Side-chain replacements in a minibinder against a RelE/ParE family toxin

The target was a type II toxin-antitoxin system RelE/ParE family toxin from the Bacteroidota/Chlorobiota group.

Target sequence: MKHVGVDQYWQRHDRLSPAIRKLVEHNFSVIKEYPNHPLLRLKKIDGIWSMRIGSRHRALAIEDGDTIIWFWIGTYRQYLKFIH

Starting binder sequence: MKRVKKEEREKAFEKALAKAKKKDAGTYIPFAGTVKTEEAAELLGKIKVRLARKFEGLKAEPVLVKDKETGIINIFLRPLQ

Structure prediction before any mutation:
Amino acid sequence: MKHVGVDQYWQRHDRLSPAIRKLVEHNFSVIKEYPNHPLLRLKKIDGIWSMRIGSRHRALAIEDGDTIIWFWIGTYRQYLKFIH
Amino acid sequence: MKRVKKEEREKAFEKALAKAKKKDAGTYIPFAGTVKTEEAAELLGKIKVRLARKFEGLKAEPVLVKDKETGIINIFLRPLQ
């Protein structure tokens, strides 16, 4: 399973604090080895995967064949605005 | 996780944009979404429209342009009035 971030994801990612970017790096290293690790809190709703990044952030993705396309990252509050 | 290769994607994206503009006179907003499957393209298009509305206050519709040679689908937003 291949993971790819699109430009919009990286633009948002690059504006995150260094501490949050480090958590992102850690979580993607975990998903590579243990894709069902419970601390990732992976959930799929209406075709959209969400992954927990620390206590206050979420990253979102969709599937495209054998590729997972990460299209968004932000705070939990922003995530709620997107889904509500 | 890998970034999408910018230079190669930009060339394919501009080709797709030119094709879309030839078919109608509407304004197109570039949207850097390149996908292989039609299912993913349709879903990402809907997602991007929702993101534009929720975070930018922009009403738009998705426009998908498939490159017949590569099968890659590019996604644009067309603003609505």

All structures and binding effects described here were predicted computationally, not measured in a laboratory.

The first mutant, K36N/A40V, took the starting binder as its baseline. The binder's loop residue Lys36 had hydrogen-bonded through its backbone to target Asp64, and Ala40, in helix 2, had rested against the same aspartate. Introduced together, the replacements were a large setback for predicted binding. No reliable bound arrangement emerged. Branched valine may have crowded Asp64, but neither replacement was tested alone.

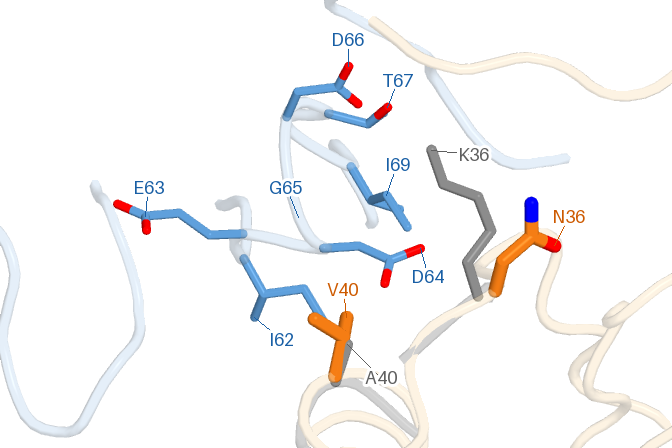
K36N/A40V overlaid on the baseline pose near target Asp64, Asp66 and Thr67, with old side chains gray, new ones orange and target residues blue. The close-ups each come from a single predicted structure, whose polar contacts are dashed; the text follows the consensus of the predictions, so the two can differ.

V35L lengthened a binder loop valine that had touched target Asp64 and Ile69. Predicted affinity was severely compromised. Leu35 kept only the Ile69 contact, suggesting that the longer side chain fitted this spot poorly.

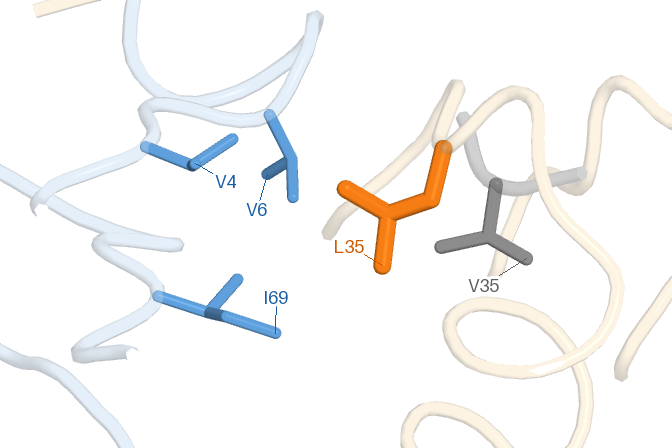
V35L near target Val4, Val6 and Ile69, with the old binder overlaid on the new pose.

T37L replaced the binder's loop residue Thr37, which had lain against target Asp64 and hydrogen-bonded to it through backbone and side chain. This replacement greatly worsened modelled binding. The binder could not be placed with confidence, plausibly because leucine has no hydroxyl to offer the carboxylate.

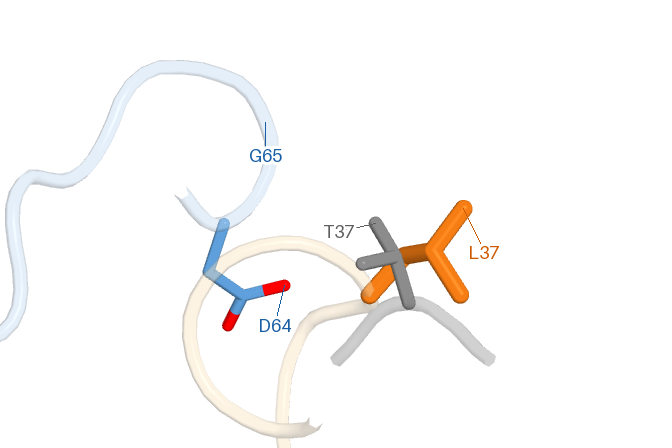
T37L overlaid on the baseline pose beside target Asp64 and Gly65.

R9K/L44R changed binder Arg9 in helix 1, salt-bridged to target Asp7, and Leu44 in helix 2, seated against target Ile62 and Phe71. The computed outcome for binding was a steep decline. No dependable complex formed. Burying a charge against hydrophobic residues was a likely cost, although the pair left the cause unresolved.

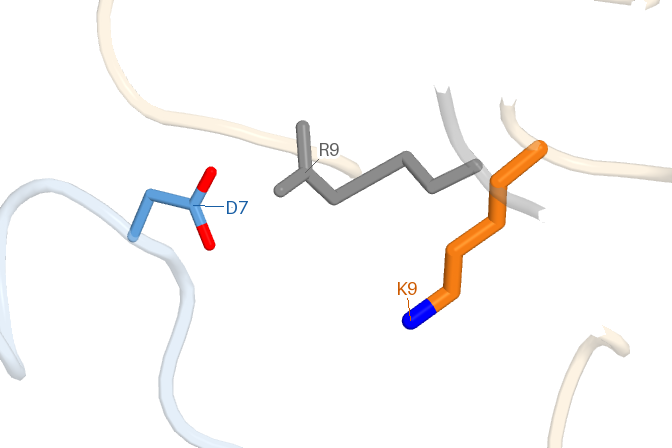
R9K overlaid on the baseline pose beside target Asp7.

V35K put lysine in place of the binder valine lying against target Asp64 and Ile69. In this binder, it was a major setback for predicted binding. The mutant's placement was uncertain. Together with V35L, this suggested a need for a compact nonpolar side chain, despite the nearby acid.

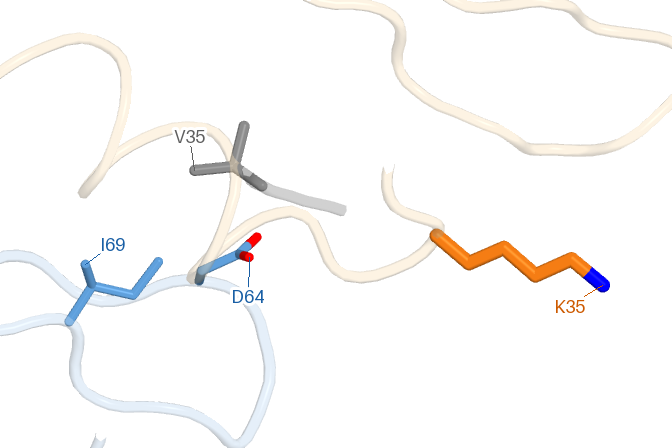
V35K overlaid on the baseline pose near target Asp64 and Ile69.

L43K changed binder Leu43, which had reached from helix 2 to target Gly47 and Ile62. Predicted affinity was essentially unaltered, and the baseline stayed. Lys43 kept those contacts and hydrogen-bonded to the backbone of target Asp46. Its carbon chain probably stood in for leucine, while the added bond brought no evident benefit.

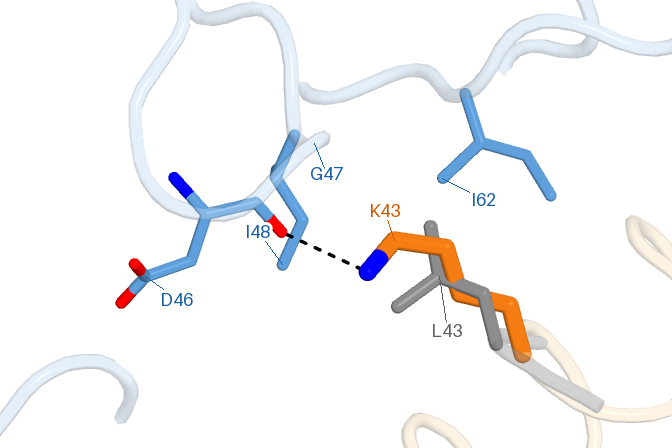
L43K beside target Asp46, Gly47 and Ile62.

A40S added a hydroxyl to binder Ala40, the helix 2 residue resting on target Asp64. This replacement improved modelled binding and became part of the baseline. Ser40 stayed against Asp64 and hydrogen-bonded to it and to the backbone of target Glu63, while binder Val35 and Thr37 lost their packing against Asp64. Serine seemed small enough to fit while satisfying nearby polar groups.

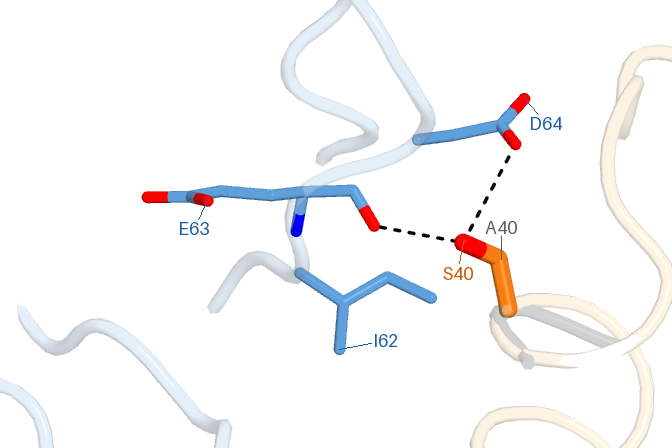
A40S beside target Ile62, Glu63 and Asp64.

F31T/K36W changed the binder's strand residue Phe31, which had touched target Val6 and Gln8, and its Lys36. In this baseline, the lysine supplemented its Asp64 bond with a salt bridge to target Asp66 and a hydrogen bond to target Thr67. The predicted result was a sharp decline in binding. Thr31 only grazed Gln8, and Trp36 lay against target Val6 and Ile69. The tryptophan's packing apparently could not offset the lost aromatic and polar contacts.

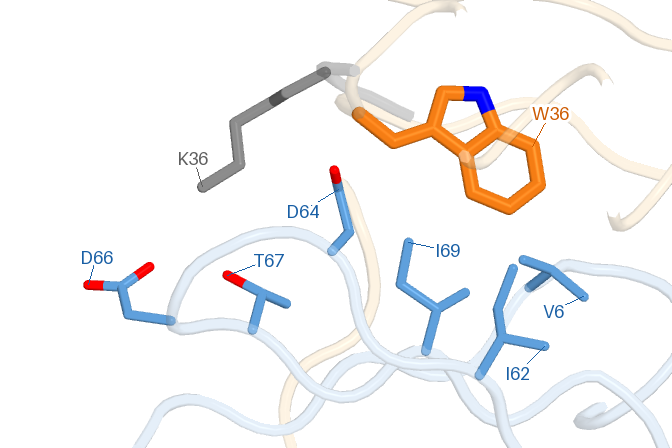
K36W among target Val6, Asp64, Asp66, Thr67 and Ile69.

R3Q/L43R replaced the binder's loop residue Arg3, which had leaned on target Trp10 and paired with target Asp14, and its Leu43, beside target Gly47 and Ile62. Together they were a large setback for computed binding. Gln3 retained only Trp10 and Arg43 only Ile62, while binder Lys2 lost its backbone bonds to target His3 and Gly5. Losing the salt bridge may have loosened the binder's N-terminus, though Arg43 could also have contributed.

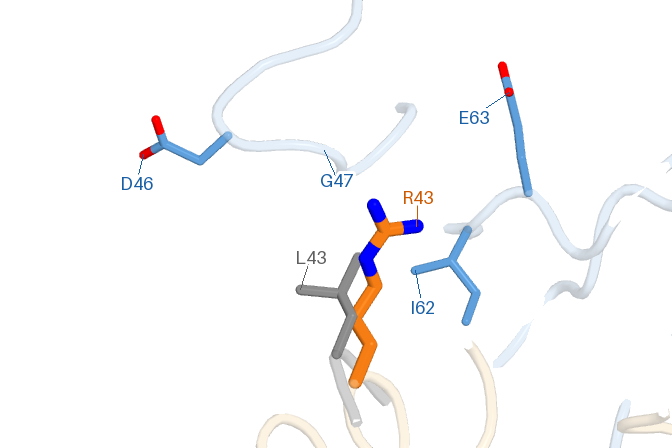
L43R near target Asp46, Gly47 and Ile62.

T37R/L44I altered binder Thr37, hydrogen-bonded to target Asp64, and binder Leu44, set against target Ile62 and Phe71. Expected affinity was badly compromised. The prediction gave no trustworthy pose. Arginine may have been too long to mimic threonine, or isoleucine's branching may have disturbed the helix packing.

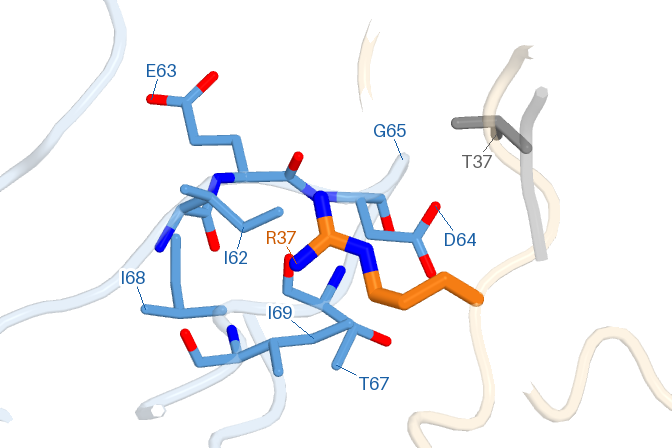
T37R overlaid on the baseline pose near target Asp64, Gly65 and Thr67.

R3V/K48H exchanged binder Arg3, the partner of target Trp10 and Asp14, and binder Lys48 in helix 2, hydrogen-bonded to target Gln8. This pair greatly worsened predicted binding. Val3 made no lasting contact, His48 touched target Phe71 instead of Gln8, and binder Met1 and Lys2 let go of target Gly5. A loosened N-terminus was again a plausible cause, but was not isolated.

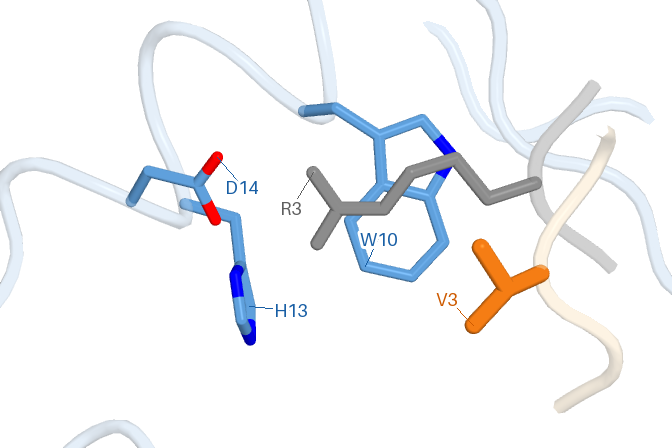
R3V near target Trp10, His13 and Asp14.

L43K/K48F changed binder Leu43, against target Gly47 and Ile62, and binder Lys48, bonded to target Gln8. The computed outcome for binding was an improvement, and both replacements joined Ser40 in the baseline. Lys43 kept leucine's contacts and hydrogen-bonded to the Gly47 backbone, while Phe48 settled against Gln8 and target Phe71. Elsewhere, binder Phe13 and Gly33 engaged target Asp7, and binder Phe31 paired backbones with Gln8. Since L43K had been neutral earlier, the ring's added packing was the likelier cause, although K48F was never tried alone.

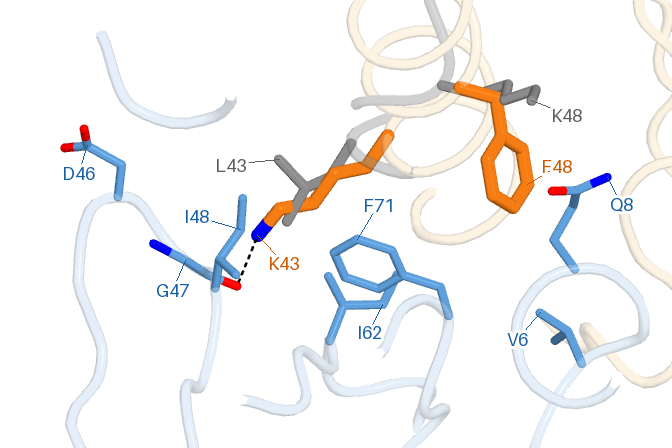
L43K/K48F among target Gln8, Gly47, Ile62 and Phe71.

F13L/S40A replaced binder Phe13 in helix 1, touching target Asp7, and removed the Ser40 hydroxyl that had bonded to target Glu63 and Asp64. Introduced into this binder, the pair was a setback for predicted binding. Leu13 scarcely reached Asp7, and Ala40 touched Asp64 without hydrogen bonding. Binder Gly33 also lost its bond to Asp7, so the cost may have arisen at both sites.

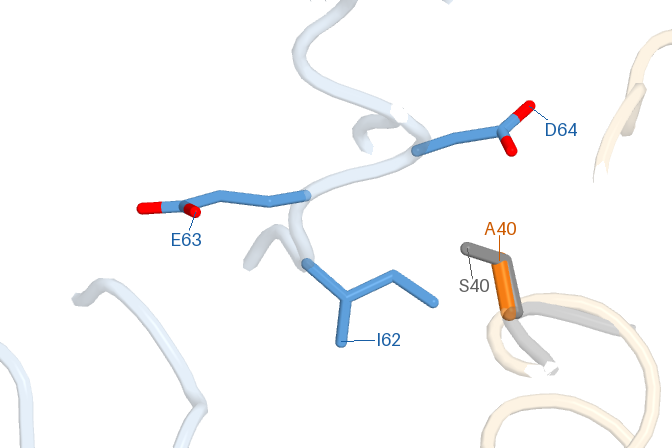
S40A beside target Ile62, Glu63 and Asp64.

K2M changed the binder's loop residue Lys2, which had paired backbones with target His3 and Gly5 while sitting near the target's own Lys2. Predicted affinity was about the same, and the replacement was not kept. Met2 preserved the pairing, removed the like-charge encounter and touched target Val4. The backbone probably mattered more here than the side chain.

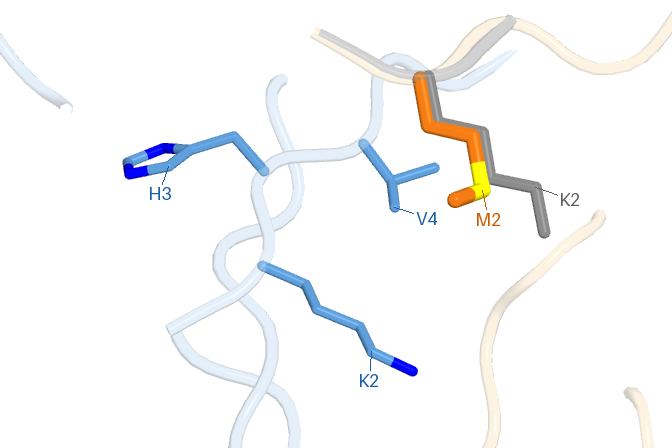
K2M in the binder beside target Lys2, His3 and Val4.

T37I/F55V replaced binder Thr37, bonded to target Asp64, and binder Phe55 in helix 2, which had covered target Gln78, Lys81 and Phe82. The modelled result was a steep decline in binding. Ile37 touched Asp64 without hydrogen bonds, Val55 no longer reached Lys81, and binder Lys36 lost target Asp66 and Thr67. A new salt bridge from binder Glu56 to target Arg12 apparently could not compensate for the weakened loop and smaller side chain.

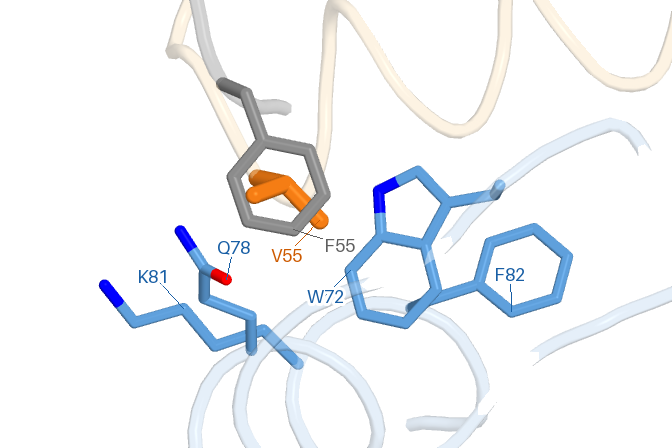
F55V near target Trp72, Gln78, Lys81 and Phe82.

F13L, made alone, removed the binder ring that had rested on target Asp7. It greatly worsened predicted binding. Leu13 had no persistent target contact, and the backbone bonds from binder Lys2, Phe31 and Gly33 to target Gly5, Gln8 and Asp7, respectively, disappeared. The ring may have braced these segments. The contacts did not explain why adding S40A had softened the loss.

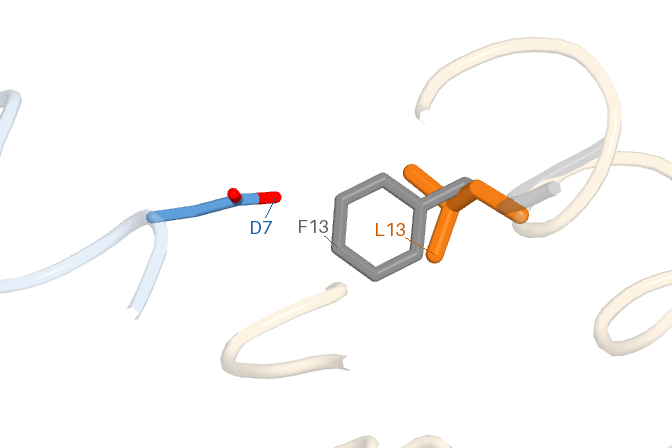
F13L beside target Asp7.

A32T/K36L changed the binder's strand residue Ala32, against target Val6, and its Lys36, linked to target Asp64, Asp66 and Thr67. Together they were a major setback for expected binding. Thr32 still touched Val6, but Leu36 traded the polar links for contact with target Ile69, and binder Phe13 left target Asp7. Losing the lysine was a plausible cause, though position 36 was never changed alone.

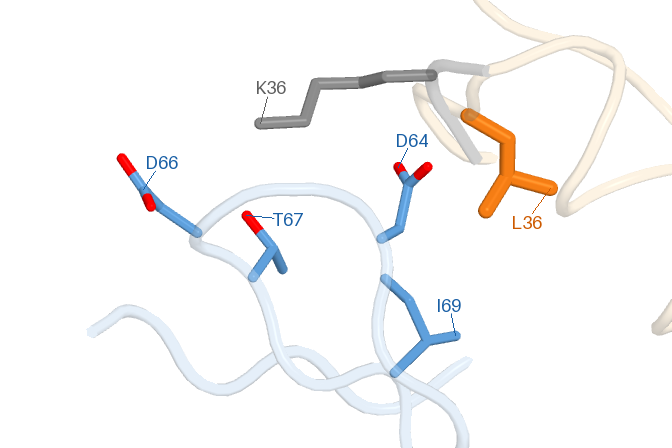
K36L among target Asp64, Asp66, Thr67 and Ile69.

The best design overall carried A40S/L43K/K48F. It was predicted to bind far better than the starting binder, and its interface was modelled with confidence.

Final binder sequence: MKRVKKEEREKAFEKALAKAKKKDAGTYIPFAGTVKTEESAEKLGKIFVRLARKFEGLKAEPVLVKDKETGIINIFLRPLQ

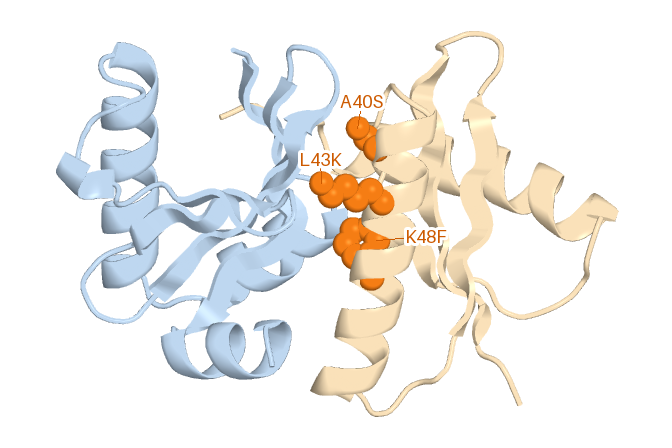
The whole final complex, with the target pale blue, the binder pale orange and the A40S/L43K/K48F side chains as orange spheres.

The predictions favored precise polar partners for the target's acidic stretch from Glu63 to Asp66: small hydroxyl side chains at binder positions 37 and 40, probably lysine at 36, and a compact valine at 35 against target Ile69. They also favored a hydrophobic face on binder helix 2, where Leu44, Ile47, Phe48, Leu51 and Phe55 covered target Ile48, Ile62, Phe71, Trp72 and Phe82. Binder position 43 accepted leucine or lysine.

Toward the target's N-terminus, the favored binder nestled Met1 among target Tyr9, Trp10, Phe28 and Trp70, paired Arg3 with target Asp14, and kept an aromatic Phe13 beside target Asp7. Binder position 2 tolerated lysine or methionine, while Met1, Ile47 and Leu51 were never varied. The predictions argued most directly against longer side chains at binder position 35 and leucine at 13 or 37. With less certainty, because the replacements came in pairs, they also argued against removing the charge at 3 or 36, replacing Leu44, or giving up the rings at 31 and 55.